Engineer: One aspartate stands out in this site on the Neisseria DUF4240 domain-containing protein, a lone strand residue among helices and loops.

The target sequence is: MNLRFAKMAQWYCEVLLLDDMSAIYILGGYMKILEEDWQCAVEFIYRILKCELADVWPHDILIKSNEYSYDGIEGYCKELANHNPINDTPLVWISPDITLTEKGKEFFSKYLIPGEQNTSQVDVNFYFIEKLKKIFDDYELSWDEQSVKFPINNQQS

The starting 83-residue minibinder is: MTKEEVKKVLEKQYRKLKKLVEESDNEEAKKFVEKLKKEEPDSLEEFKKYNEEFKEILGKELKKNARLRAVIGEIDFILDLLS

In silico complex, binder last:
């Protein structure tokens, strides 16, 4: 996990210890968002959901029934990858909240201080990052920036 | 996004803020929330006005309450994207 995204991911985890937040808010800490941030955000959100550290609220949004719901976690993350959040407000990014599970709350609070600080000033806890990556490894979802599960699709809007 | 979708998202965000205010000791903010229940916002400009009024009423409390600041920060971020 590169340092830029490690700061974004840790910042978002610290904010989630305070309250549920939209998926788009993972991008809310930096003044300028790069395309690589979008790709990394999708991959990170997928892993915290699949590793049972977080949920999507309301949960029934992951049961496809209309244009405002998705086919499971995979369907949700595919839509995150298909709708560009940079300088835009795609519904898939802003309508659902990301909420921590009890497992996620326990793990994050062990290493992180709840807060909403300036992302550029985040002092990355590399012990936390390594423990988090080990959880991903145990779920066979190792962090890999070279081989993404949900390639972003940047179509002109 | 349709106007209906924007309104639904912003109402969700403000519902979180209203709940935190109702659980607080800030009587001026609580009175403002009661006023809003009667005069629900119907446009992006009204939501922006409400967010600025909340920040003004909350004042120094924002510096001390990270949870409240985070909820307002999310609202500001979304409003900026919608602009």

How do they meet?

Analyst: Every structure and binding outcome here is a computed prediction, not a measurement. That aspartate is the target's Asp97, and it faces the binder's first helix. The binder's fourth helix lies along the target's Leu18, Asp19, Ile24 and Tyr25. Each design is built on and compared with the baseline, the best so far.

Engineer: What does p.Glu5Leu do?

Analyst: It is predicted to bind worse. Glu5, in the first helix, hydrogen-bonds to target Tyr68 and rests against it and Leu91. Leucine has no polar tip and finds no lasting contact, which suggests that hydrophobicity alone does not suit this spot.

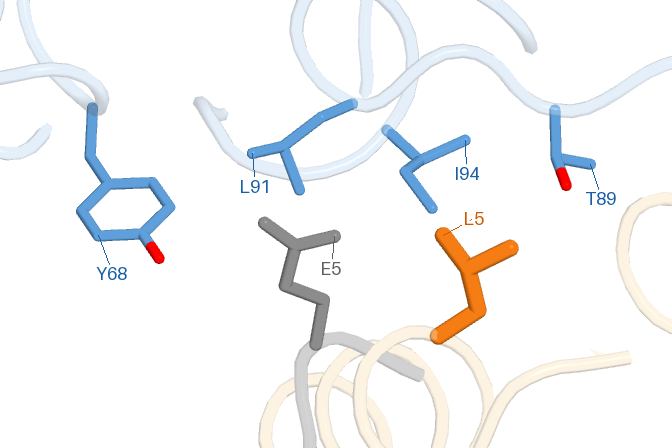
The p.Glu5Leu change, with the old side chain gray, the new one orange, and target Tyr68, Thr89, Leu91 and Ile94 blue. Throughout, dashed lines are the polar contacts of just the one model drawn; the text goes by what most predictions agree on, which may be fewer bonds.

Engineer: And p.Lys16Gln + p.Leu20Thr?

Analyst: Predicted binding is far worse, with no reliable placement of the binder. In the first helix, Lys16 forms a salt bridge with target Asp97 and a hydrogen bond to the Asp20 backbone, while binder Leu20 only grazes target Asp19. Losing the positive charge is a plausible cause, but this design cannot separate the two changes.

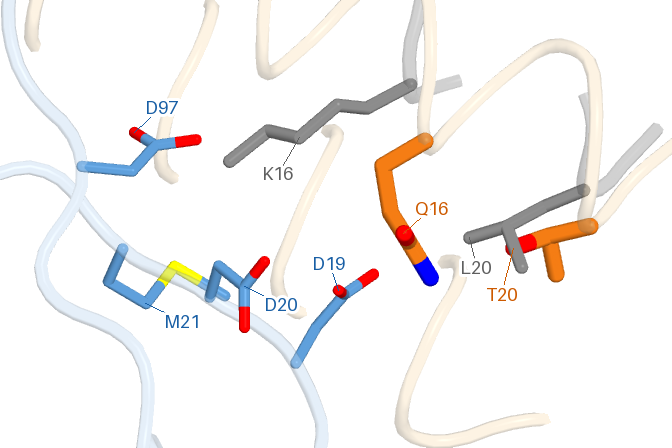
The p.Lys16Gln + p.Leu20Thr design laid onto the earlier pose, with target Asp19, Asp20, Met21 and Asp97.

Engineer: How does p.Tyr14Phe fare?

Analyst: It is predicted to bind better and becomes the baseline. This first-helix position loses a hydroxyl, but neither ring steadily touches the target, so the contacts do not explain the gain.

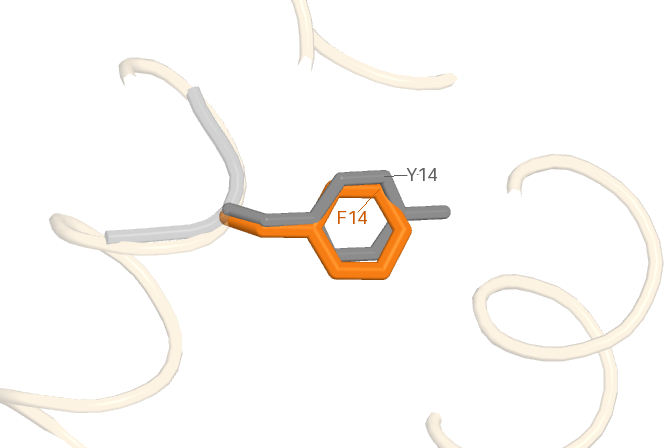
The p.Tyr14Phe change, with no target residue close enough to draw.

Engineer: What about p.Glu74Lys?

Analyst: Binding is expected to be worse. Glu74, in the fourth helix, nestles against target Met21 and Tyr25 and hydrogen-bonds to Ser22, despite sitting near the like-charged Asp97. Lysine pairs with that aspartate and bonds to the target backbone at Ile94 and Ser95, but in a different pose. The new bonds apparently do not compensate for the old arrangement.

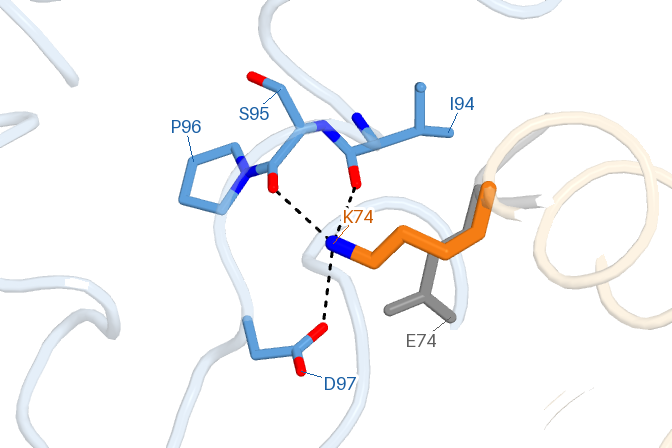
The p.Glu74Lys change, old binder laid onto the new pose, with target Ile94, Ser95, Pro96 and Asp97.

Engineer: And p.Phe77Leu, in the same helix?

Analyst: That design is predicted to bind far worse. Phe77 covers target Ile24, Tyr25, Leu27 and Gly28. Leucine reaches all but Leu27, and nearby backbone hydrogen bonds rearrange. Glycine leaves the surface of a helix exposed, and a broad, flat ring probably covers it better than a branched chain.

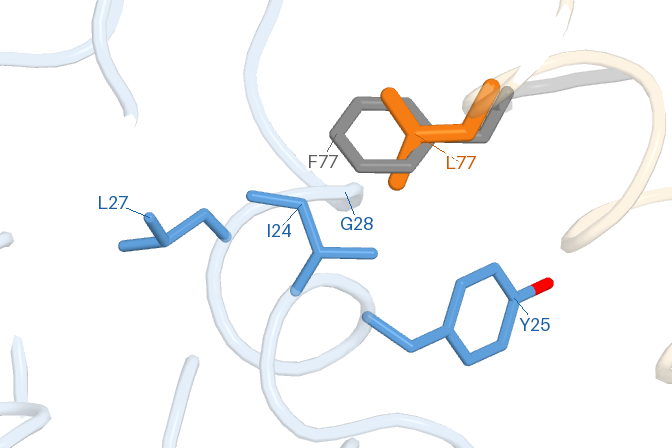
The p.Phe77Leu change beside target Ile24, Tyr25, Leu27 and Gly28.

Engineer: What comes of p.Gln13Glu + p.Phe32Leu?

Analyst: The pair is predicted to bind better, and both join the baseline. Gln13, in the first helix, skims target Asp97, and glutamate puts a like charge there. Position 32, in the second helix, has no stable target contact either way. Binder Lys12 now lies against target Ser95 and Asp97, while some fourth-helix contacts lapse, including Phe77's with target Leu27. The contacts give no clear explanation, and neither change can take the credit alone.

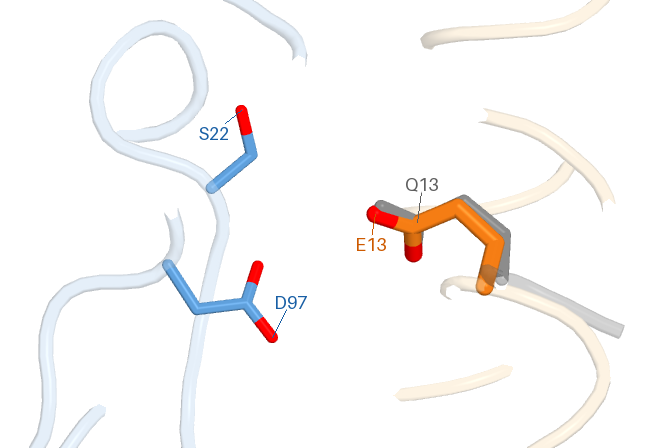
The p.Gln13Glu change beside target Ser22 and Asp97.

Engineer: What happens with p.Glu74Ala?

Analyst: Modelled binding is far worse. Alanine gives up the packing against target Met21 and Tyr25 and the hydrogen bond to the Ser22 backbone, and the binder shifts. Together with the lysine result, this suggests that glutamate's reach and hydrogen-bond-accepting tip help position the fourth helix.

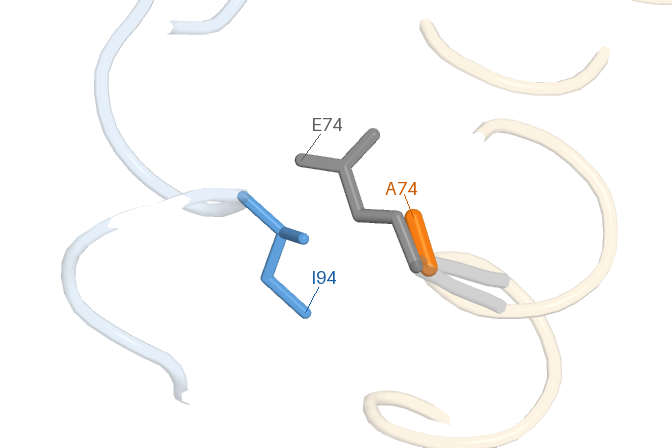
The p.Glu74Ala change, old binder laid onto the new pose, with target Ile94.

Engineer: And p.Leu20Ala?

Analyst: This one is predicted to bind better and is carried forward. Leucine's faint touch on target Asp19 disappears. Elsewhere, binder Lys16 settles against target Asp97 and binder Arg69 gains a salt bridge and a hydrogen bond with target Glu116, although contacts with target Leu18 and Ile24 thin out. A smaller side chain may let the helices seat differently.

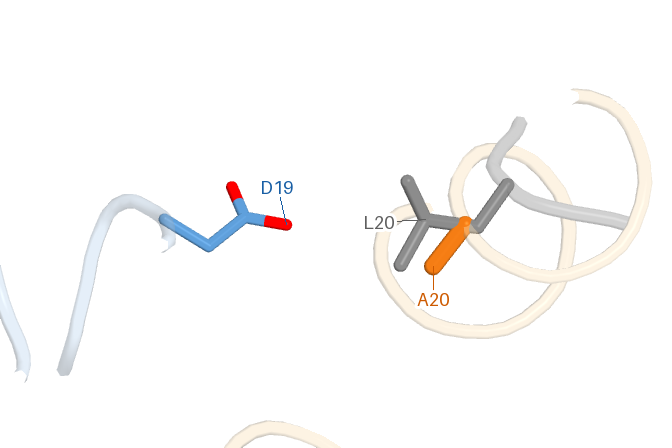
The p.Leu20Ala change beside target Asp19.

Engineer: How about p.Lys16Leu?

Analyst: It is predicted to bind far worse, and no dependable pose emerges. Leucine can supply neither the salt bridge to target Asp97 nor the hydrogen bond to the Asp20 backbone. Here the lysine changes alone, which supports the idea that its charged tip anchors the binder on this acidic patch.

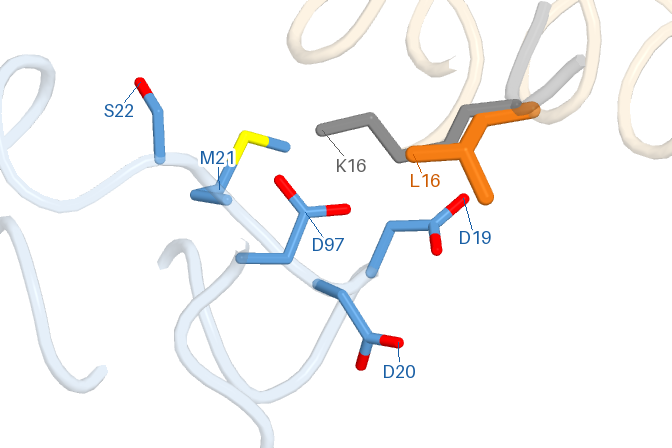
The p.Lys16Leu design laid onto the earlier pose, with target Asp19, Asp20, Met21, Ser22 and Asp97.

Engineer: Where does p.Glu5Gln land?

Analyst: Predicted binding is about the same, so the baseline stays. Glutamine keeps contact with target Leu91 and removes a like charge near Glu67, but loses Tyr68. Those effects may cancel, or the Tyr68 hydrogen bond may matter little.

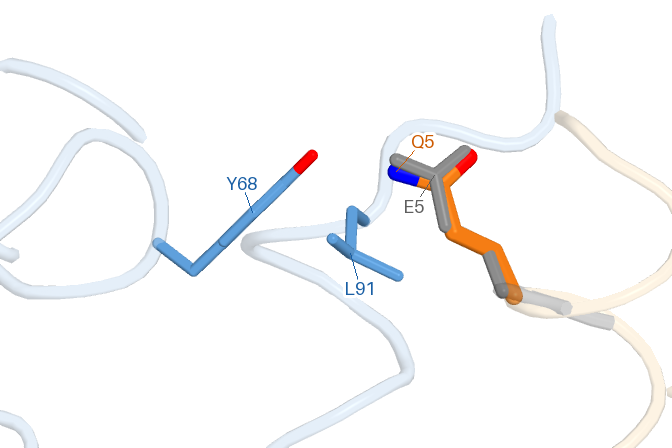
The p.Glu5Gln change beside target Tyr68 and Leu91.

Engineer: And p.Met1Ser, at the binder's tip?

Analyst: The prediction is essentially unchanged, and methionine stays. From its loop, Met1 leans on target Thr89, Leu91 and Ile94, whereas serine holds no steady contact. That packing therefore looks dispensable.

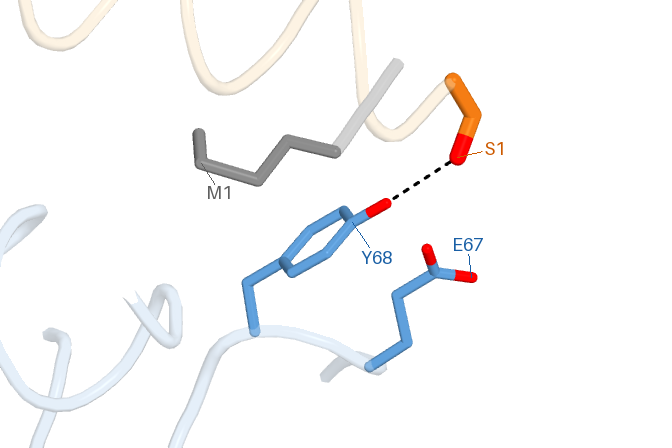
The p.Met1Ser change, old binder laid onto the new pose, with target Glu67 and Tyr68.

Engineer: What does p.Arg69Lys do?

Analyst: It is expected to bind about as well and is not kept. Arg69, in the fourth helix, holds target Glu116 by a salt bridge and a backbone hydrogen bond, while lysine scarcely reaches it. Packing on target Leu18 passes from binder Arg67 to Ala70. The arginine's bonds seem optional.

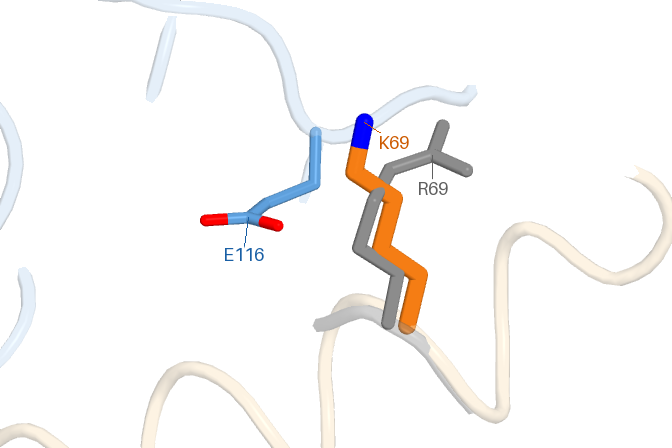
The p.Arg69Lys change beside target Glu116.

Engineer: And p.Phe77Asp?

Analyst: Computed binding is worse. The ring's cover over target Ile24, Tyr25 and Gly28 goes, and aspartate merely brushes Thr89. The binder shifts, with its Glu13 reaching target Tyr25 and its Arg15 pairing with target Asp19. A small, charged group presumably suits the largely nonpolar patch poorly, though the new contacts may soften the loss.

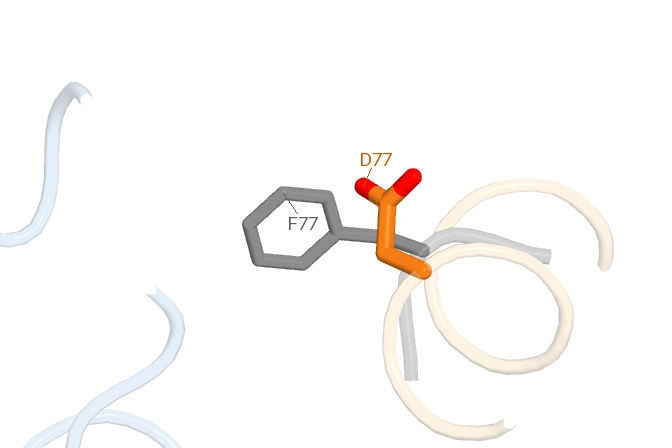
The p.Phe77Asp change, old binder laid onto the new pose, with no target residue close enough to draw.

Engineer: How does p.Val9Leu compare?

Analyst: It is predicted to bind worse. Val9, in the first helix, fits against target Ile94 and Ser95. Leucine keeps only Ile94, and binder Lys12 also stops packing against target Ser95. The longer side chain may disturb a close fit.

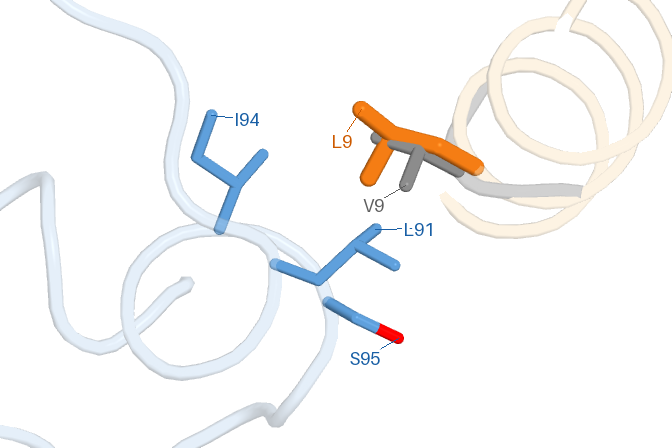
The p.Val9Leu change beside target Leu91, Ile94 and Ser95.

Engineer: What about p.Ala70Glu?

Analyst: Expected binding hardly moves, and alanine remains. Ala70, in the fourth helix, touches target Glu116. Glutamate instead reaches target Val15 and Leu18 and hydrogen-bonds to Tyr25. Meanwhile, binder Arg69 loses its salt bridge and binder Glu74 its backbone bond with target Tyr25, so gains and losses may balance.

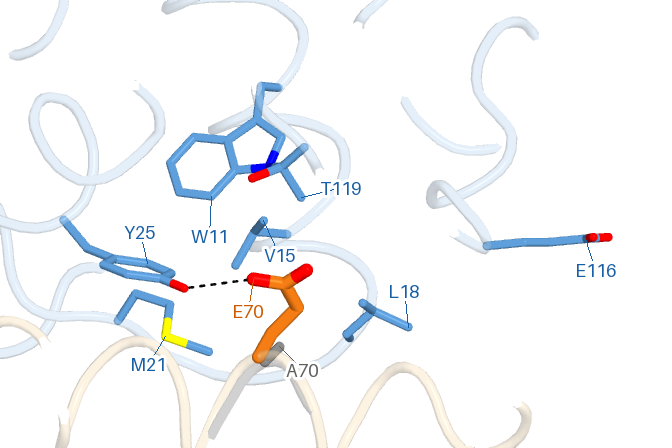
The p.Ala70Glu change among target residues including Val15, Leu18, Tyr25 and Glu116.

Engineer: And p.Ala70Gly + p.Phe77Gly?

Analyst: Together they are predicted to bind far worse. Position 70 leaves target Glu116 and only grazes Tyr25, while position 77 trades its patch around target Ile24 for a faint touch on Thr89. The binder shifts, and its Lys16 loses the hydrogen bond to target Asp20. Removing the ring probably hurts, and glycines can loosen a helix, but each change's share is unknown.

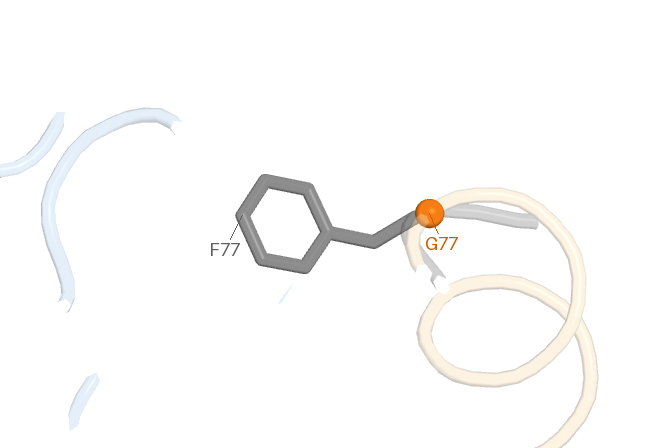
The p.Phe77Gly change, old binder laid onto the new pose, with no target residue near enough to show.

Engineer: What comes of p.Glu5Tyr + p.Ile78Gln?

Analyst: Far worse binding is predicted. Tyrosine retains target Leu91 but not Tyr68. In the fourth helix, Ile78 hardly meets target Ser22, whereas glutamine hydrogen-bonds to it and touches Ile94. That helix also loses contacts with target Leu18, Asn87 and Glu116. Either change could be responsible.

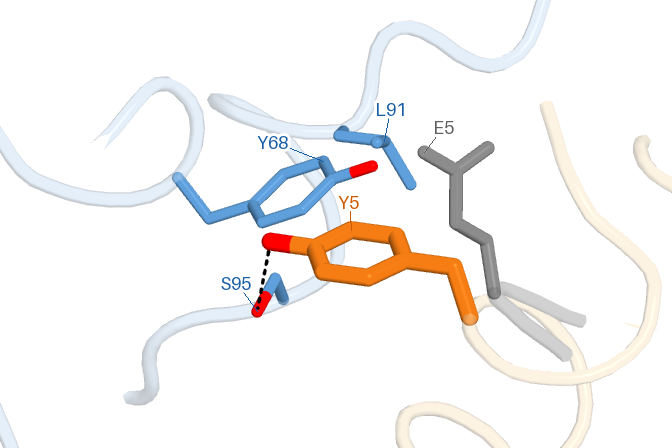
The p.Glu5Tyr change beside target Tyr68, Leu91 and Ser95.

Engineer: And p.Glu5Ile + p.Glu13Asp?

Analyst: This design is predicted to bind worse. Isoleucine keeps the packing against target Tyr68 and Leu91 without the hydrogen bond, and aspartate still places a negative charge near target Asp97. Binder Lys12 loses its bond to the target's Ser95 backbone. The first helix may sit less well, though the two changes cannot be disentangled.

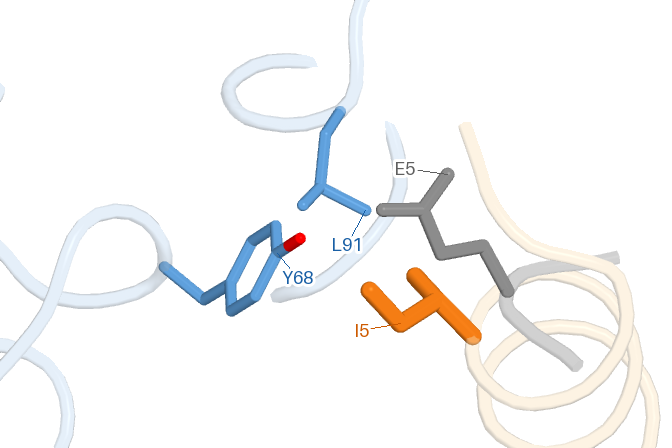
The p.Glu5Ile change beside target Tyr68 and Leu91.

Engineer: Which design is best overall?

Analyst: The one carrying p.Gln13Glu + p.Tyr14Phe + p.Leu20Ala + p.Phe32Leu. It is predicted to bind far better than the start, with a confidently modelled interface.

Its sequence is: MTKEEVKKVLEKEFRKLKKAVEESDNEEAKKLVEKLKKEEPDSLEEFKKYNEEFKEILGKELKKNARLRAVIGEIDFILDLLS

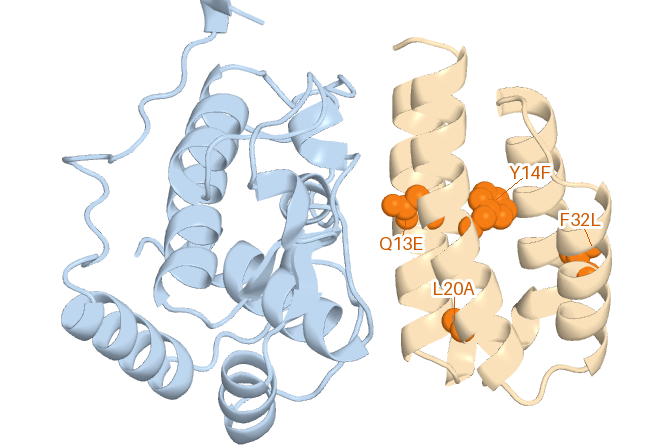
The whole final complex, target pale blue and binder pale orange, with side chains that differ from the start as orange spheres.

Engineer: So what does this target want from a binder?

Analyst: The predictions favor three binder anchors: a positive Lys16 for target Asp97 and the Asp20 backbone, a hydrogen-bonding Glu74 for target Ser22 beside Met21 and Tyr25, and an aromatic Phe77 over target Ile24, Tyr25 and Gly28.

Around those, they favor a compact valine at binder position 9, a small alanine at 20 and, apparently, a flexible polar side chain at 5. Positions 1, 69 and 70 tolerate the replacements tried. The gains come from positions with little direct contact, so the margins are worth exploring. The predictions argue against replacing the anchors, putting leucine at 5 or 9, or assuming that a new salt bridge or hydrogen bond makes a better design.